# Reshaping a minibinder against an actinomycete FMN reductase

The target, an NADPH-dependent FMN reductase from Actinomycetes: MSSIVGVVAGPEPGGRTAAAVAGILAGAEKAGDSTRLIELSQTPFDEVTAAFAEADAVVFGSPVYRAGHTASLKALLEATERGKWGEKTAPLQGKAAAVVLTGATGHHFLAVDGLRSVLAGFFAVQVLSPGLYLDHSGYVDRNTLTDDSAELAAAHGRALSDLTTAVRSSEALRSITPVV

The starting design, a 94-residue minibinder: SDEELYERLVQIFKNYIKAMGFTKGVEESSKIKAKKMLEYIKNGGTDLKALVKELLKEYIKKEGAADESEITDEELDDVAEFMAEDIEDYIAKR

The site was mostly loops. Binder helix 1 lay against the target's Pro11, Glu12 and Tyr65, while helix 4 ran past target Tyr65, the stretch from Thr102 to Ala104, His136, Arg16 and Arg142. Two binder loops met target Arg66. All structures and binding changes here were computed, not measured.

## K61E

Binder Lys61, in helix 3, had no lasting contact with the target. My reading of the prediction was that K61E strengthened binding. Glu61 made no lasting contact either, so the contacts did not explain the gain. The swap was kept.

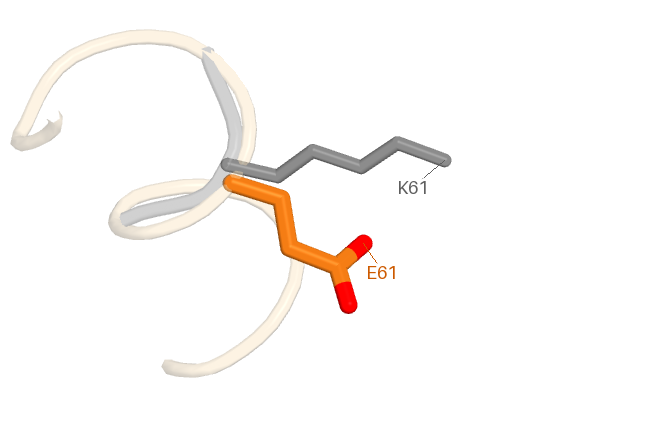
K61E, with the old side chain gray and the new one orange; target residues, blue in other close-ups, are too distant to appear. The close-ups each come from a single predicted structure, whose polar contacts are dashed; a bond that most other predictions lack is treated as absent in the text.

## E81L

Binder Glu81, in helix 4, rested against target His136 and hydrogen-bonded to it. Following E81L, the design was predicted to bind about as strongly as before. Leucine retained the packing without the hydrogen bond, suggesting that the bond contributed little. Glu81 stayed.

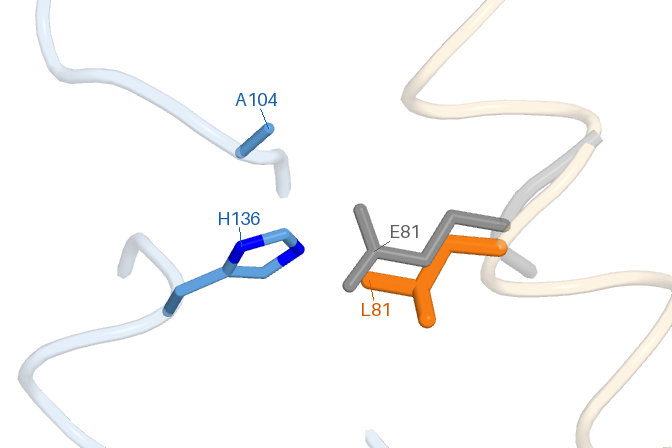
E81L beside target Ala104 and His136.

## E85W

One turn along, binder Glu85 formed a salt bridge with target Arg16 and leaned on target Arg142. E85W improved predicted affinity. Tryptophan still lay against Arg142, while binder Asp78 took over the Arg16 bridge and binder Glu70 paired with target Arg66. These gains may have outweighed some lost helix 1 packing. This became the best design so far.

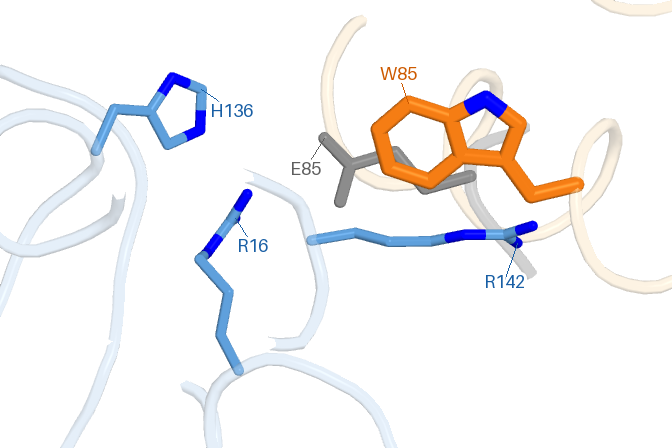
E85W among target Arg16, His136 and Arg142.

## F22Q

Binder Phe22, in the loop after helix 1, lay against target Arg66. With F22Q installed, the design was predicted to be a far inferior binder. It could not be placed reliably on the target. Aromatic rings offer arginine a broad, flat surface, which glutamine probably could not replace.

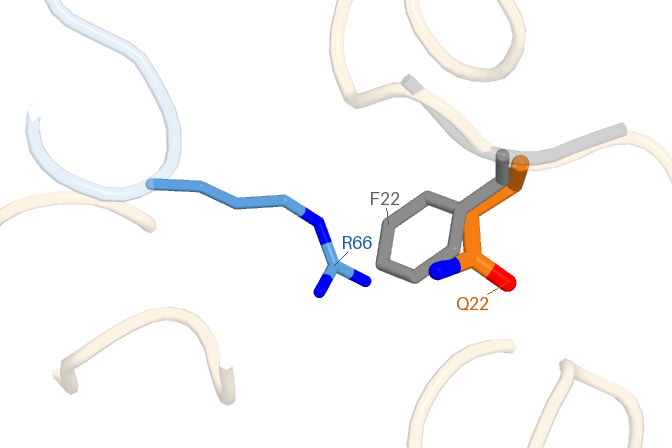
F22Q next to target Arg66.

## S69I

Binder Ser69, in the loop before helix 4, had no persistent target contact. In terms of predicted binding, the S69I variant was severely impaired. No dependable binding arrangement emerged. A bulky, branched side chain may have disturbed the loop, though the contacts could not establish that.

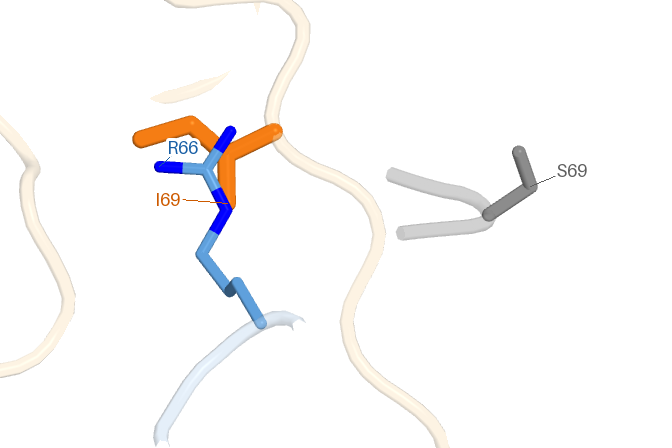
S69I, overlaid on the earlier design's pose, near target Arg66.

## N15F

Binder Asn15, in helix 1, touched target Pro11 and hydrogen-bonded to its backbone and to target Glu12. Once N15F was introduced, the modelled interaction weakened sharply. The binder's position became uncertain. A phenylalanine side chain cannot make those hydrogen bonds, and it may also have been too large here.

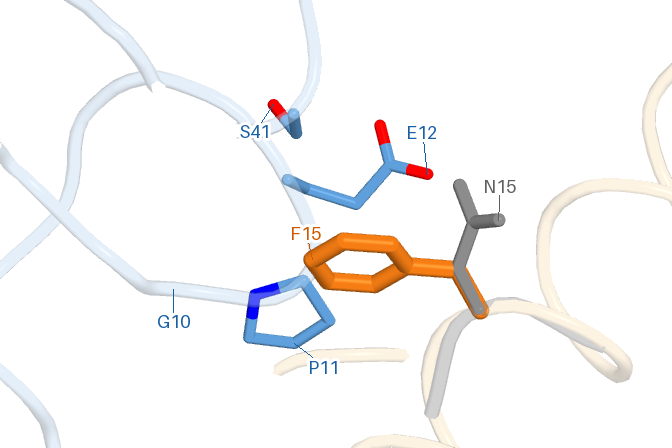
N15F, overlaid on the earlier design's pose, with target Gly10, Pro11, Glu12 and Ser41.

## E75D and D78F

In binder helix 4, Glu75 hydrogen-bonded to the backbone of target Arg66, while Asp78 paired with target Arg16, touched target Ala104 and hydrogen-bonded to target His136. I took from the prediction that E75D with D78F greatly weakened binding.

Asp75 bonded to target His108 instead, and Phe78 settled among target Tyr65, Thr102, Gly103, Ala104 and His136. The lost polar contacts may have cost more than the ring supplied, but neither swap could be blamed individually. The best design so far still carried only K61E and E85W.

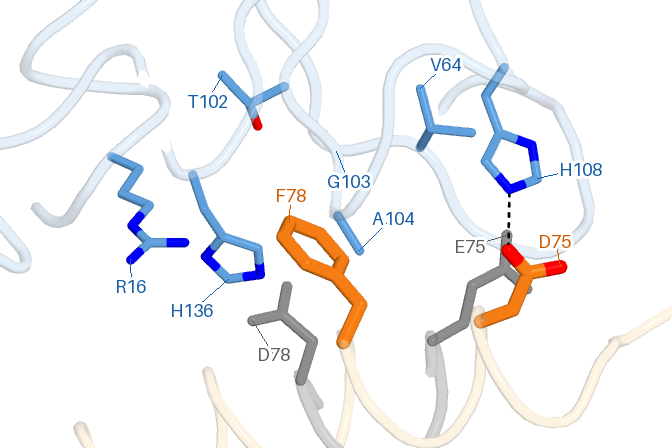
E75D and D78F with target residues including Arg16, Thr102, His108 and His136.

## F82N

Binder Phe82, in helix 4, pressed against target Arg16 and Arg142. Following F82N, the design was expected to bind more strongly. Asparagine only grazed those arginines, and binder Asp89 lost its bridge to Arg142, so the contacts offered no clear explanation. Perhaps a small polar residue better suited these charged surroundings. The swap was carried forward.

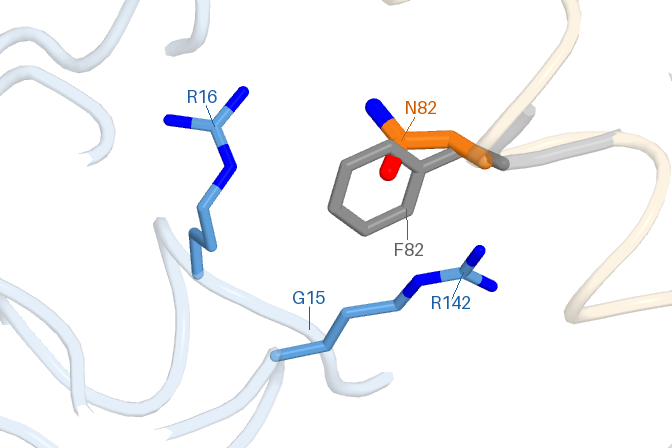
F82N near target Gly15, Arg16 and Arg142.

## D78Y

Binder Asp78 still held its salt bridge to target Arg16 and its hydrogen bond to target His136. D78Y lowered predicted affinity. Tyrosine fitted against target Arg16, Tyr65, Gly103 and Ala104 and hydrogen-bonded to target Thr102. I suspect that depriving Arg16 of its acidic partner outweighed the added packing. Asp78 was retained.

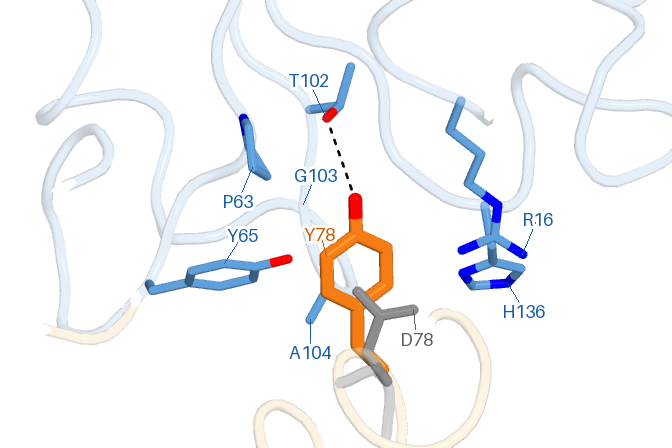
D78Y amid target residues including Arg16, Tyr65, Thr102 and His136.

## S69Y and E81D

By now binder Ser69 brushed target Arg66, and binder Glu81 only just reached target His136. With S69Y and E81D installed, the design was modelled as an inferior binder. Tyr69 leaned on Arg66, and Asp81 formed salt bridges with target Arg16 and Arg142. Those added contacts did not account for the decline, and the two swaps' effects could not be separated. Neither was kept.

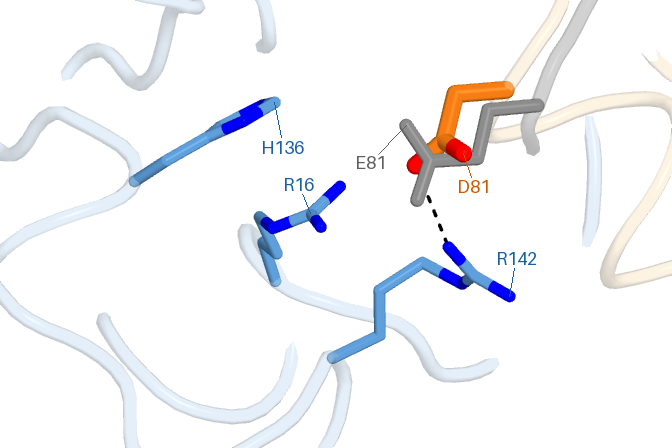
E81D with target Arg16, His136 and Arg142.

## S69I in the Asn82 background

S69I returned, now in a design where binder Ser69 lightly touched target Arg66. As for computed binding, the variant was again badly impaired. Isoleucine contacted Arg66, but that arginine lost its packing with binder Phe22 and its hydrogen bond to the backbone of binder Met20. Binder Ala19 also parted from target Thr70. The new contact seemed to displace more useful ones.

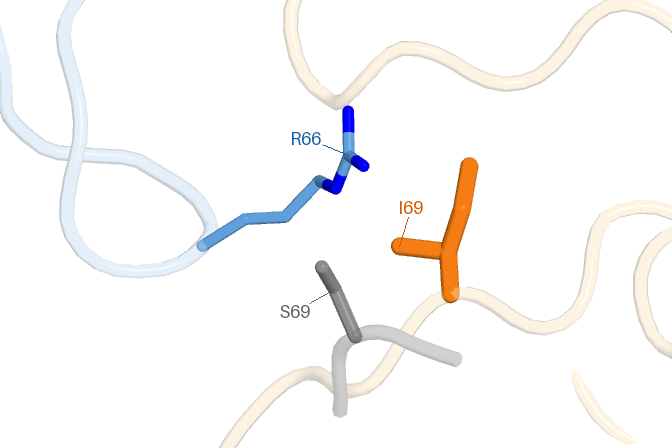
S69I beside target Arg66.

## E74L

Binder Glu74, early in helix 4, sat against target Thr105. Once E74L was introduced, the predicted interaction persisted essentially unaltered. Leucine merely skimmed target Ala104 and Thr105, suggesting a peripheral position. The best design so far kept Glu74.

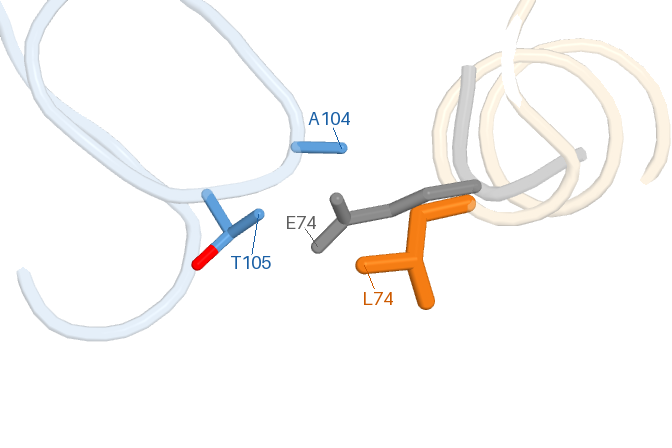
E74L near target Ala104 and Thr105.

## D78Y and W85E

Binder Asp78 engaged target Arg16 and His136, while binder Trp85 lay against target Arg142 and Asn143. My expectation, given the modelling, was that D78Y with W85E strengthened binding.

Tyr78 nestled among target Tyr65, Thr102, Gly103, Ala104 and His136, hydrogen-bonding to the backbones of Thr102 and Gly103. The restored Glu85 bridged to both Arg16 and Arg142. This design differed from the unfavorable D78Y variant only at position 85, so the tyrosine's value depended on that neighbor. Probably Glu85 supplied the charge that Arg16 needed, freeing position 78 for packing. Both swaps were carried forward.

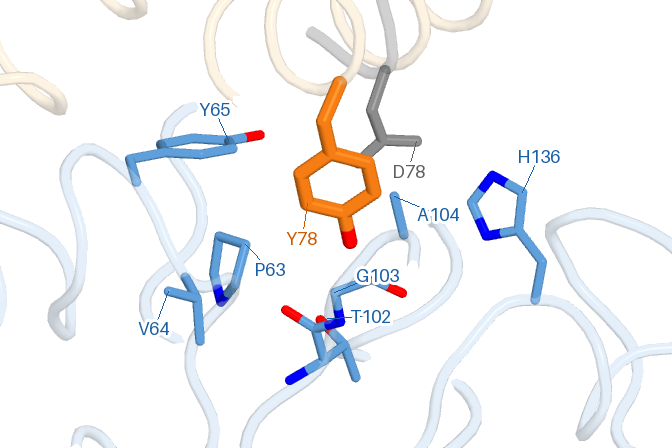
D78Y with target residues including Tyr65, Thr102, Gly103, Ala104 and His136.

## I12Y

Binder Ile12, in helix 1, rested on target Glu12. Following I12Y, the design was computed to bind about as strongly as before. Tyrosine touched the same residue. Binder Tyr16 gained contact with Glu12 while binder Asn15 lost its bond to the backbone of target Pro11, possibly an even trade. Ile12 stayed.

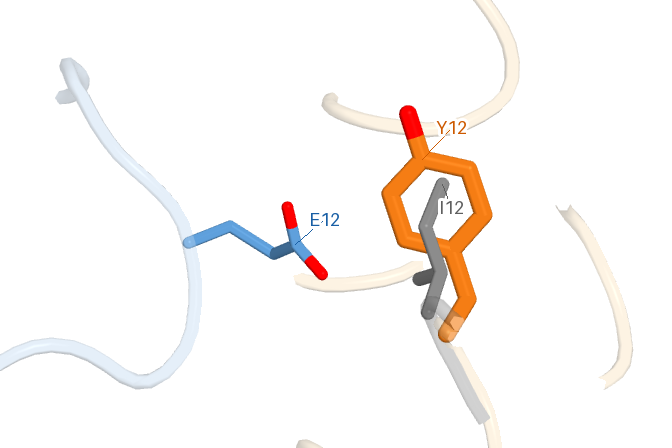
I12Y beside target Glu12.

## A19K

Binder Ala19, in helix 1, was tucked against target Pro11, Tyr65 and Thr70, with a main-chain hydrogen bond to target Ala71. A19K greatly reduced predicted affinity. Lysine kept those contacts and added hydrogen bonds to target Gly10 and Ser72, but binder Tyr78 lost its bonds to the target backbone. The long side chain may have levered the binder out of position.

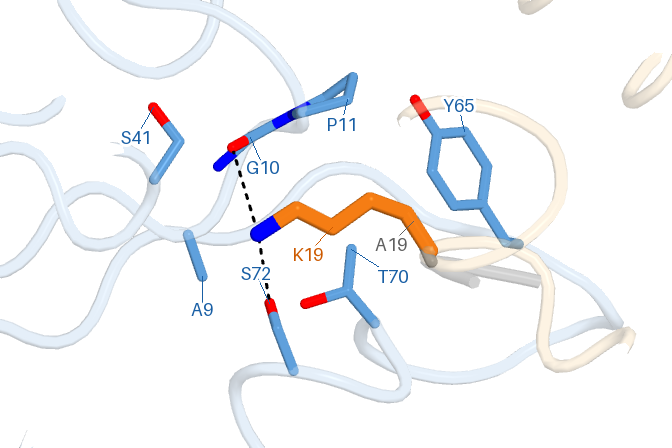
A19K among target residues including Gly10, Pro11, Tyr65, Thr70 and Ser72.

## A19I

A19I replaced the same binder alanine, between target Pro11, Tyr65 and Thr70, with a branched hydrophobic residue. With it installed, the design was expected to be a much poorer binder. The local contacts survived, but binder Ile71 and Glu75 lost their packing against target Arg66. Since lysine and isoleucine both fared badly, size seemed a likelier cause than charge.

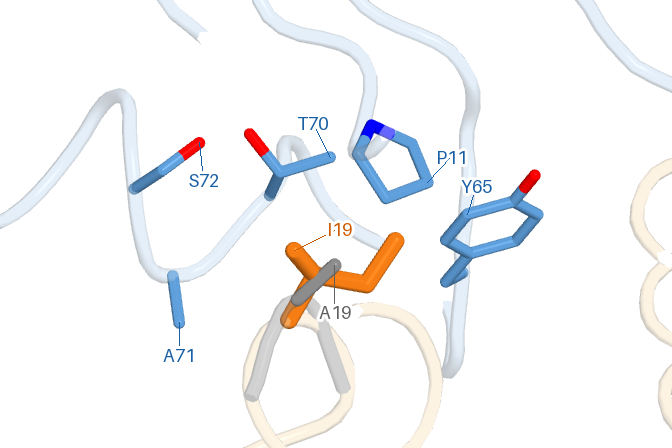
A19I with target Pro11, Tyr65, Thr70, Ala71 and Ser72.

## The final design and what the target favors

The best design overall came from the paired D78Y and W85E swaps: SDEELYERLVQIFKNYIKAMGFTKGVEESSKIKAKKMLEYIKNGGTDLKALVKELLKEYIEKEGAADESEITDEELDYVAENMAEDIEDYIAKR

With position 85 back to glutamate, it differed from the start by K61E, D78Y and F82N, and was predicted to bind far better, with a confidently modelled interface.

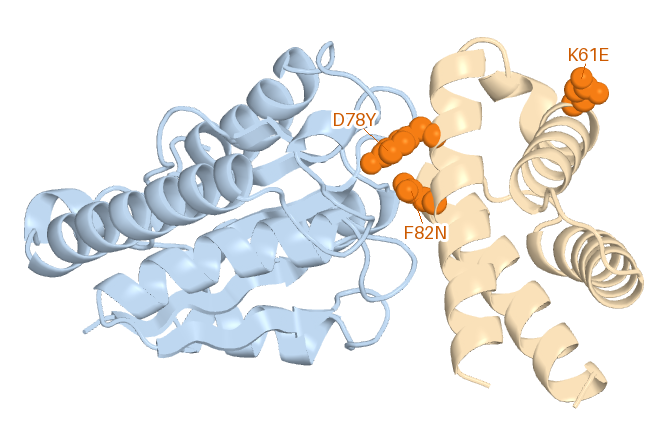
The final complex, with the target pale blue, the binder pale orange and side chains that differ from the start as orange spheres.

On binder helix 4, the predictions favored Tyr78 against the target's Thr102–Ala104 loop, provided that Glu85 was there to meet target Arg16 and Arg142. Both designs lacking an acid at 78 and 85 alike lost ground. Binder position 82 preferred asparagine to phenylalanine, and in the final model it hydrogen-bonded to target Arg16 and Tyr65. Away from the interface, glutamate was favored over lysine at binder position 61.

Across the rest of the site, the predictions favored a polar Asn15 for target Pro11 and Glu12, a small Ala19 against target Tyr65 and Thr70, and an aromatic Phe22 on target Arg66. Binder positions 12, 74 and 81 tolerated the single swaps tried without benefiting. The changes to avoid in the binder were added bulk at 15 or 19, loss of the ring at 22, and isoleucine at 69.